Side-chain edits to a minibinder for ribonuclease P protein

The target was the protein component of ribonuclease P, the enzyme that matures tRNA, from an Actinomycetes bacterium. Its site combined a hydrophobic patch of helix and strand residues with surrounding arginines and loops. No binder was made or assayed, so all structures and outcomes here are predictions.

Target sequence: MAPRQVGRVVARSTFAALRRPSGRAKNGPLQVVFSPLDDHQERAQVAFAVSKRCGGAVERNRIRRRLRSAVELISPPPRPGAYLVRTDPSVGQETFQDLIHCLDECFQKASASNKERTA

Starting binder, 88 residues: MSREEYEEELERESKRLARSLKEELKHLAKFHKRLMRLKKEDREAYDELEQFYDAYFQSILGTIDDAKERFPGEKVFDEFREILEKYA

The two are predicted to dock like this:
């Protein structure tokens, strides 16, 4: 199995930084927030937040698996930095291909430099 | 590195990880308590923070599951998994 394209957000300080993000984007039932990481990080780190409003534990686990798989199929991979993927309740209704497309667009827009030009 | 040095380093690594996970579980418990209070007192704050809580919970879960694979003889990680379930 090839190595995963993205890592997991682990550090509490990274989660804290994502509460005050440097960028954000929304596409359909998905929102992505971004914060830069130290220069030493070679891969994007991604966390997935699936609201209890999305369903019971089985459905939320299904959504998490689909989101993780979709992120691994984004090409090119998201640029290095920390990302938090947030979900609306309707996310469970999306096709797998729509998840890939929506995430790819969100990652690109959330991590875009020079936010003044993107306003 | 000798075999003995490697095995000693693995043991030190597992102990460091166990201490770190114990601290993360303490912080998760505090976050859970705050979240439950907000659910009663400030629904907008609850809705905002609940998704961050979920992501943090999932990070701890992933770290425990990785540890169980890396250190299969260490029962402490099974114990952490059981504790984590209280905060699901």
């Amino acid at each position: 199995m090839a190595p995963r394209q993205v890592g997991r957000v682990v550090a509490r300080s990274t989660f804290a930084a994502l509460r005050r993000p440097s960028g954000r984007a929304k596409n359909g039932p998905l929102q992505v927030v971004f914060s830069p990481l130290d220069d030493h990080q070679e891969r994007a780190q991604v966390a997935f937040a699936v609201s209890k409003r999305c369903g019971g534990a089985v459905e939320r686990n299904r959504i998490r698996r689909r989101l993780r798989s979709a992120v691994e199929l984004i090409s090119p991979p998201p640029r290095p930095g920390a990302y938090l993927v947030r979900t609306d309740p309707s996310v469970g209704q999306e096709t797998f291909q729509d998840l890939i497309h929506c995430l790819d667009e969100c990652f690109q827009k959330a991590s875009a430099s020079n936010k003044e030009r993107t306003a | 590195m000798s075999r003995e040095e490697y095995e000693e380093e693995l043991e030190r690594e597992s102990k460091r990880l166990a201490r770190s996970l114990k601290e993360e579980l303490k912080h998760l418990a505090k976050f859970h308590k705050r979240l439950m209070r907000l659910k009663k007192e400030d629904r907008e704050a609850y809705d905002e923070l609940e998704q961050f809580y979920d992501a943090y919970f999932q990070s701890i879960l992933g770290t425990i599951d990785d540890a169980k694979e890396r250190f299969p003889g260490e029962k402490v990680f099974d114990e952490f998994r059981e504790i984590l379930e209280k905060y699901a």

The binder engaged the site mainly through its second helix, with help from the first. Each candidate was built from the running best and compared with it.

The A55→S mutant was predicted to bind less avidly than the starting design. Both side chains, on the second helix, rested against the target's A49, so the hydroxyl may have been unwelcome in nonpolar surroundings.

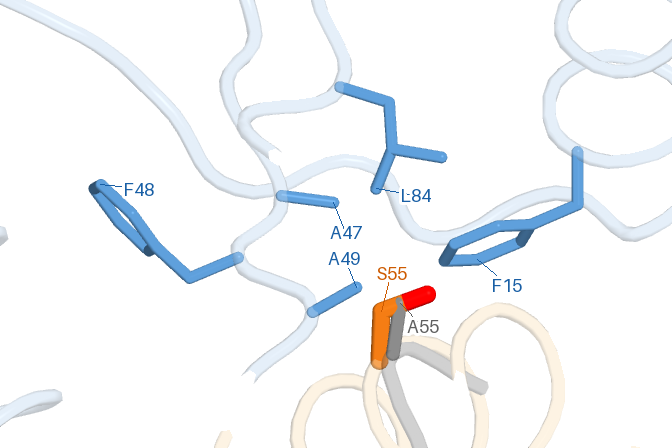
A55→S near the target's F15, A49 and L84, with the old side chain gray, the new one orange and target residues blue. Dashes in these pictures mark polar contacts in a single prediction; a bond that most other predictions lack is treated as absent in the text.

It seemed that Q51→F/D54→K left predicted affinity far lower. Binder Q51 had lain against the target's S51, while D54 had hydrogen-bonded to the target's V50 backbone and paired with its R64. The candidate could not be placed reliably. Reversing the charge beside an arginine was a plausible cause, though the phenylalanine could have contributed.

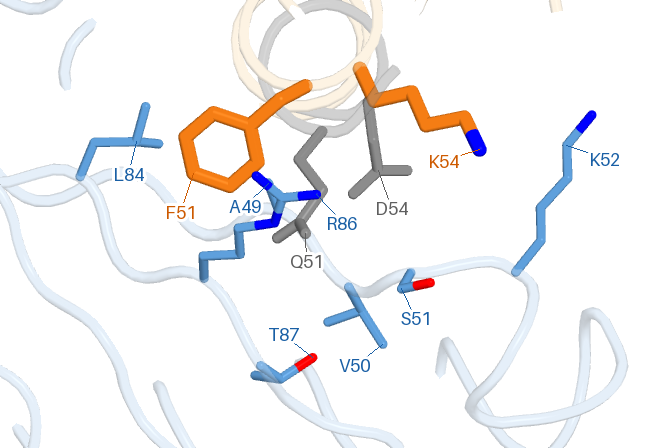
Q51→F/D54→K near the target's V50, S51 and R86.

When E50→W was introduced, modelled binding held steady. The glutamate had only grazed the target's S51 and K52, whereas tryptophan leaned on K52. Contacts gained by binder E24 and lost elsewhere may have balanced out, and the edit was not kept.

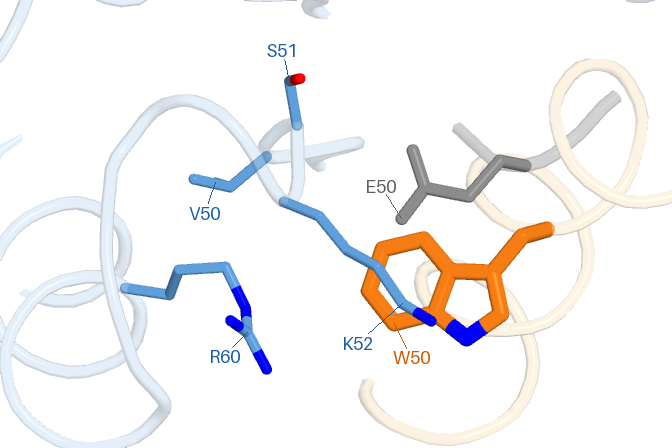
E50→W near the target's S51 and K52.

The next candidate carried T63→K/A88→Y, and predicted binding declined. Binder position 63 traded a hydrogen bond to the target's R8 for one to its V10 backbone, and the terminal tyrosine reached the target's K52, A57 and R60. These contacts did not explain the decline.

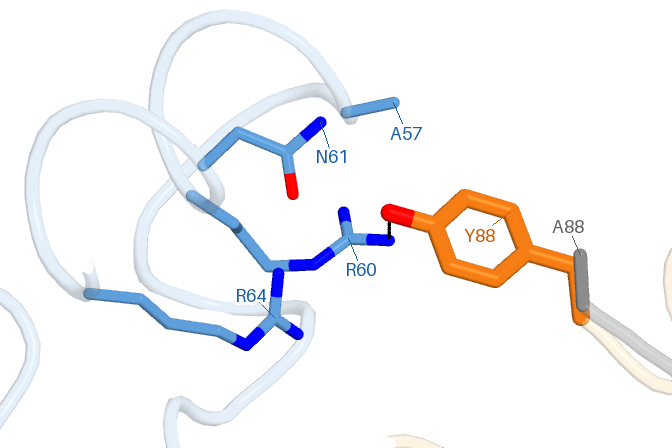
A88→Y near the target's A57, R60 and R64.

The D54→H/A55→Q mutant was expected to bind far less avidly, and had no dependable bound arrangement. It removed the acid facing the target's R64 and put a longer, polar side chain against the target's A49. Either could have disrupted the fit.

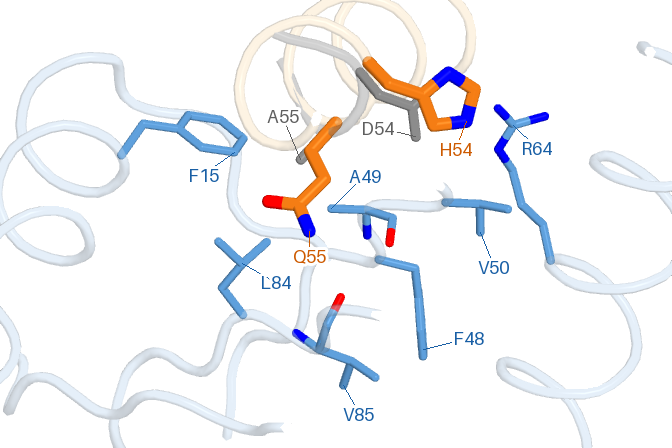
D54→H/A55→Q, laid onto the earlier design's pose, near the target's F15, A49 and R64.

F52→W appeared to leave computed affinity higher. Like phenylalanine, the tryptophan on the second helix nestled against the target's L18, R19 and L84, and its larger ring probably filled this patch better. Binder A55 also gained contact with the target's F15, although H27 and T63 lost hydrogen bonds. This became the running best.

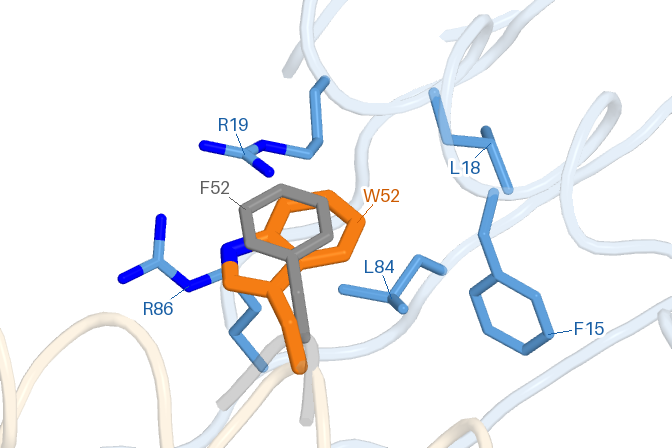
F52→W near the target's L18, R19 and L84.

With E24→V introduced, predicted binding declined sharply. From the first helix, the glutamate had touched the target's A11 and hydrogen-bonded to its R12 backbone. Valine, short and unable to accept that bond, made no lasting contact.

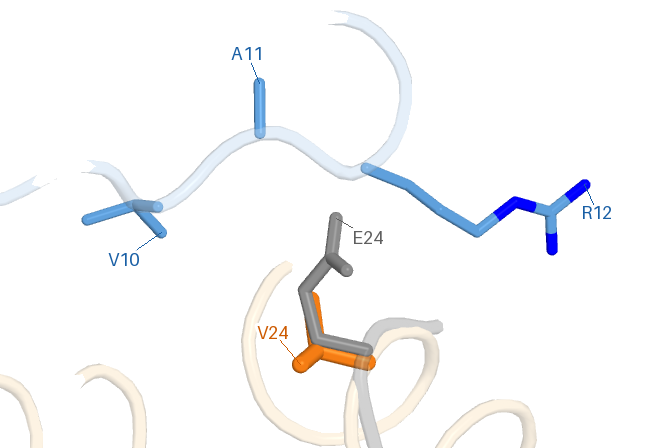
E24→V near the target's V10, A11 and R12.

The binder was next given E50→D, and the modelled outcome was a decline. Aspartate kept the hydrogen bond to the target's K52 backbone and added a salt bridge to that lysine. However, binder E24 exchanged its bond to the target's R12 backbone for a salt bridge, a shift that may have outweighed the local gain.

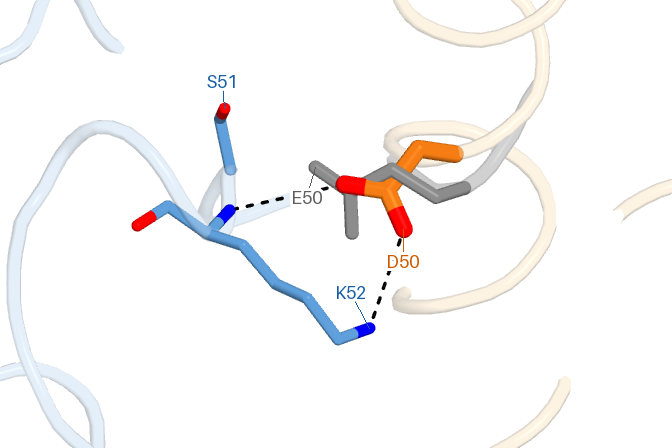
E50→D near the target's S51 and K52.

The Q51→E/Q58→H mutant was predicted to bind more avidly than the running best. Binder position 51 moved from the target's S51 to its A49 and took over the salt bridge to its R86 from binder E48. Histidine stayed against the target's R64, as glutamine had, and added a hydrogen bond. Both suited arginine partners, but their shares of the gain were not separated. Both were carried forward.

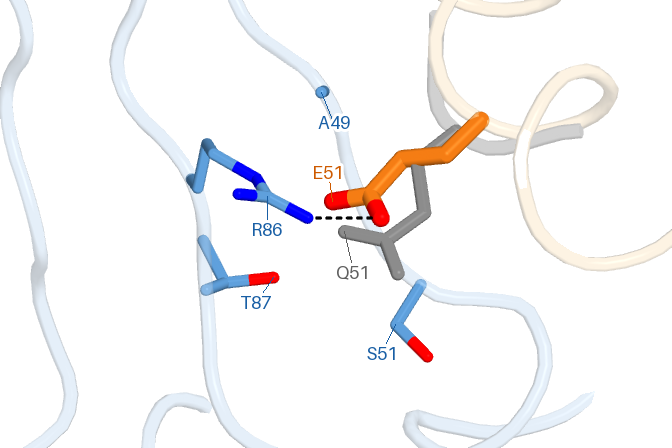
Q51→E near the target's A49, S51 and R86.

It seemed that E51→D left predicted affinity where it was. The shorter acid lost touch with the target's A49 but still paired with its R86, suggesting that charge mattered more than length. Glutamate was retained.

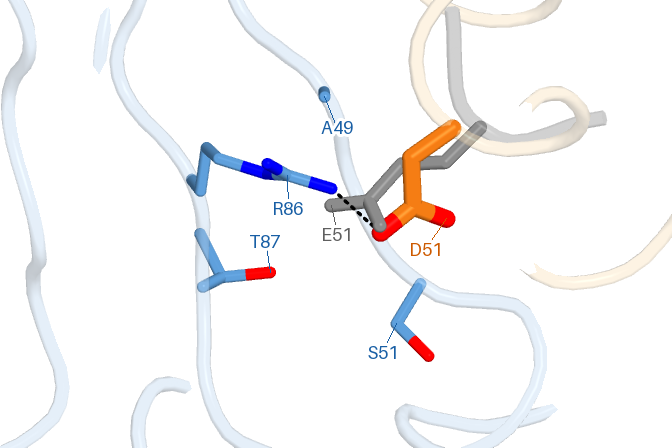
E51→D near the target's A49 and R86.

When E23→K/R43→P was introduced, computed binding held steady. Neither binder position, one on each of the first two helices, engaged the target before or after, which probably explained the tolerance. Neither edit was kept.

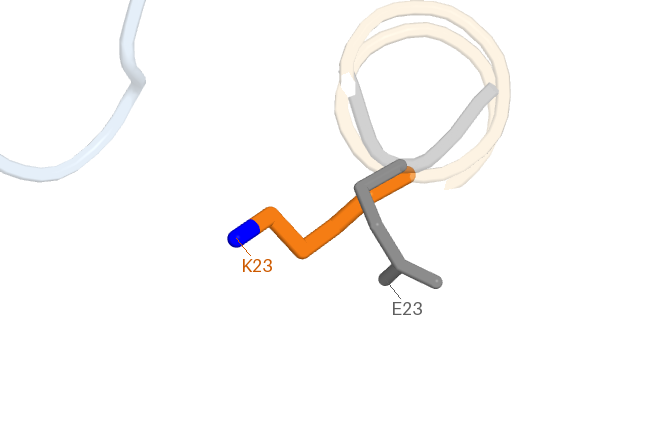
E23→K, with no target residue close enough to be drawn.

Another candidate carried E24→D/D54→F, and the predicted outcome was a steep decline. Aspartate only brushed the target's V10 and lacked glutamate's bond to the R12 backbone. Phenylalanine gave up the salt bridge to the target's R64 and found no partner. The two losses could not be weighed separately.

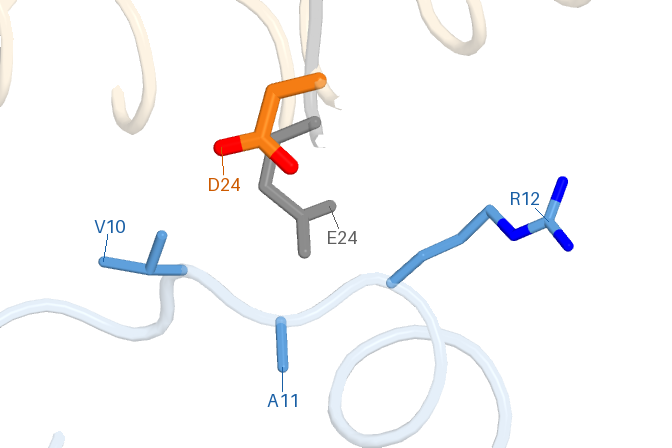
E24→D near the target's V10, A11 and R12.

The E24→L/Y56→I mutant was expected to bind far less avidly, and its position on the target was uncertain. Leucine could not accept the hydrogen bond from the target's R12 backbone, and isoleucine removed the ring that had lain against the target's R12 and F15. Either might have been responsible.

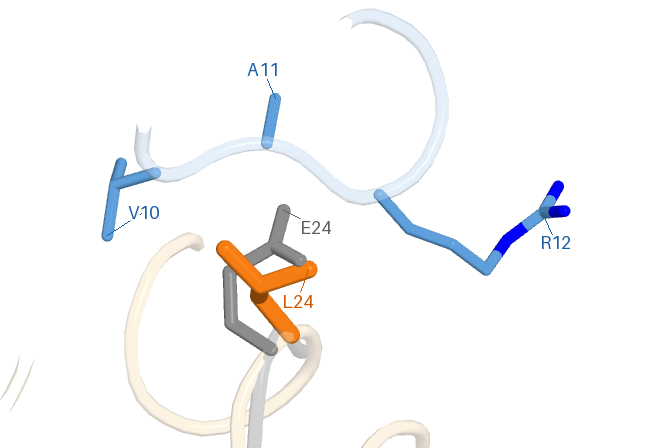
E24→L, laid onto the earlier design's pose, near the target's V10, A11 and R12.

E24→I/E51→H appeared to leave modelled affinity much lower. Isoleucine touched the target's V10 but lost A11 and the R12 backbone bond. Histidine hydrogen-bonded to the target's S51 in place of the R86 salt bridge. Binder Y56 and S59 lost contacts too, suggesting a wider loosening.

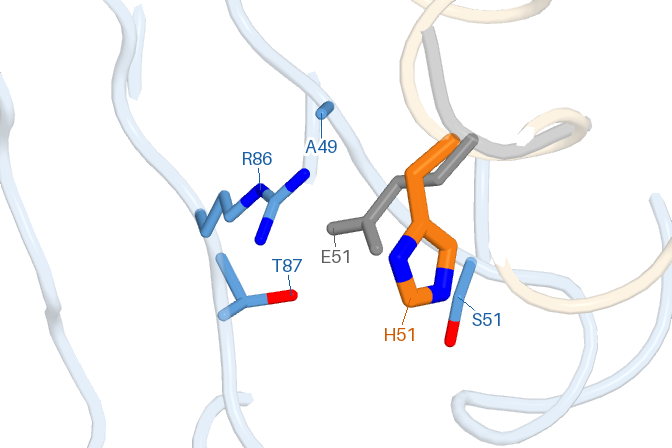
E51→H near the target's A49, S51 and R86.

With E48→D/A55→S introduced, predicted binding declined. Binder position 48, unengaged in the running best, gained a salt bridge to the target's R19. Serine kept alanine's contacts and hydrogen-bonded to the target's F48 backbone. The new bonds did not explain the result, though it matched the earlier decline with serine alone.

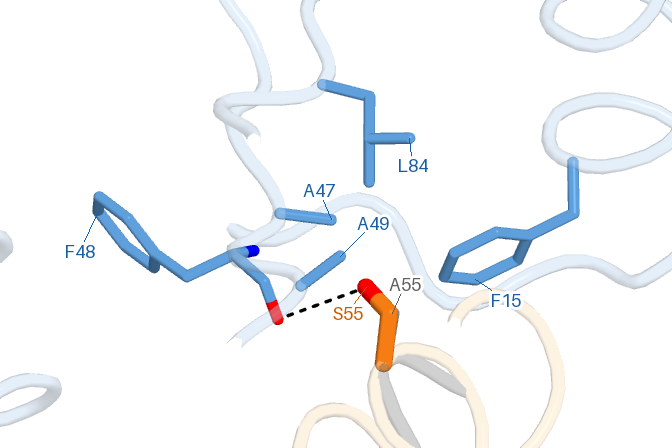
A55→S near the target's F15, F48 and A49.

The binder then received H27→Y/E48→K, and the computed outcome was a decline. Tyrosine on the first helix rested against the target's R12 just as histidine had, and binder position 48 stayed clear of the target. The contacts offered no explanation.

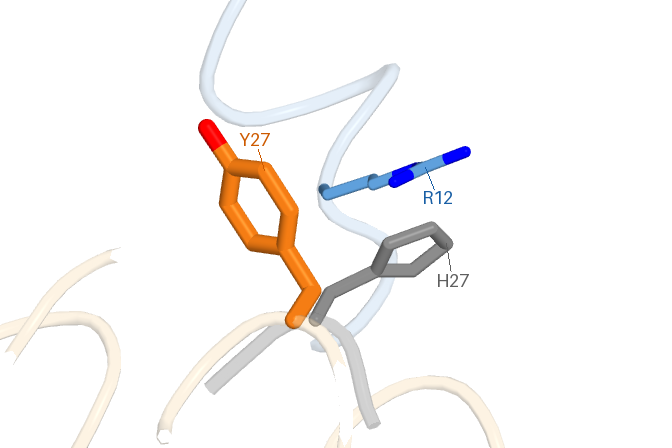
H27→Y beside the target's R12.

The E48→K mutant was predicted to bind about as well as the running best, and was not kept. Neither side chain held on to the target. This pointed to H27→Y as the likely cause of the previous decline, perhaps through its added bulk.

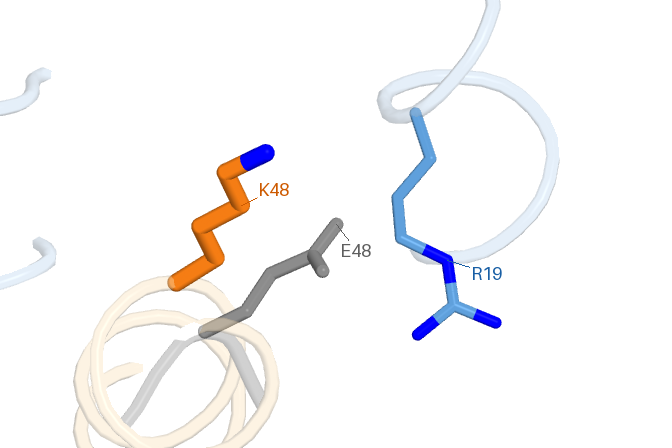
E48→K near the target's R19.

It seemed that A55→L left predicted affinity far lower. Leucine kept contact with the target's F15 and A49 and reached its L84, but binder H58 lost its hydrogen bond to the target's R64. The larger side chain may have wedged the helix out of place.

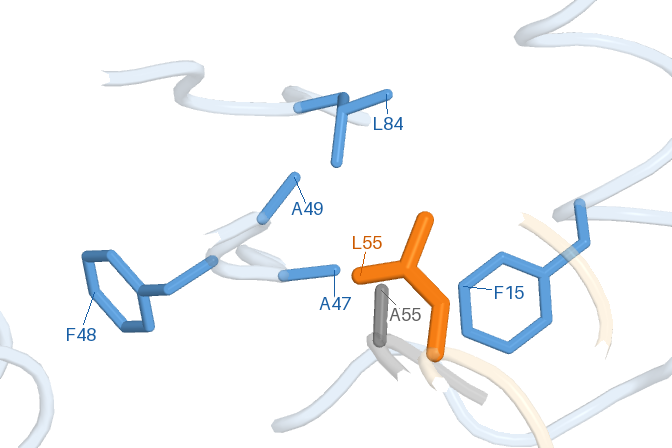
A55→L near the target's F15, A49 and L84.

The best design overall carried Q51→E/F52→W/Q58→H. It had a confidently modelled interface and was predicted to bind far better than the start.

Final binder: MSREEYEEELERESKRLARSLKEELKHLAKFHKRLMRLKKEDREAYDELEEWYDAYFHSILGTIDDAKERFPGEKVFDEFREILEKYA

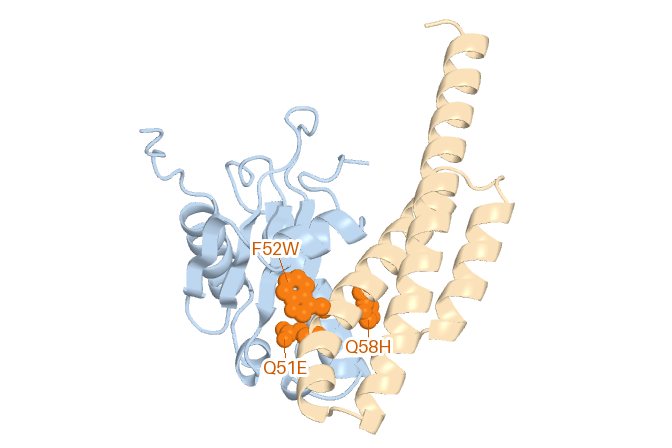
The final complex, with the target pale blue, the binder pale orange and side chains that differ from the start as orange spheres.

For this target, the predictions favored a hydrophobic center on the binder's second helix. Position 52 did best with tryptophan against the target's F15, L18, R19 and L84. Position 55 needed to stay small and nonpolar, since both serine and leucine fared worse than alanine. Binder Y56 covered the target's R12 and F15, although its role was never isolated.

Around that center, the predictions favored acids and hydrogen-bonding side chains. Binder E24 reached the target's R12 backbone, either acid at binder position 51 paired with the target's R86, and binder D54 and H58 held the target's R64. Every candidate that replaced E24 or D54 fell sharply, though only E24→V did so as a single edit. Binder positions 23, 43 and 48 tolerated change. The edits to avoid were replacing those anchoring acids, shortening binder E50, adding bulk or polarity at 55 and, probably, putting tyrosine at 27. Extra contacts alone were a poor guide to predicted binding.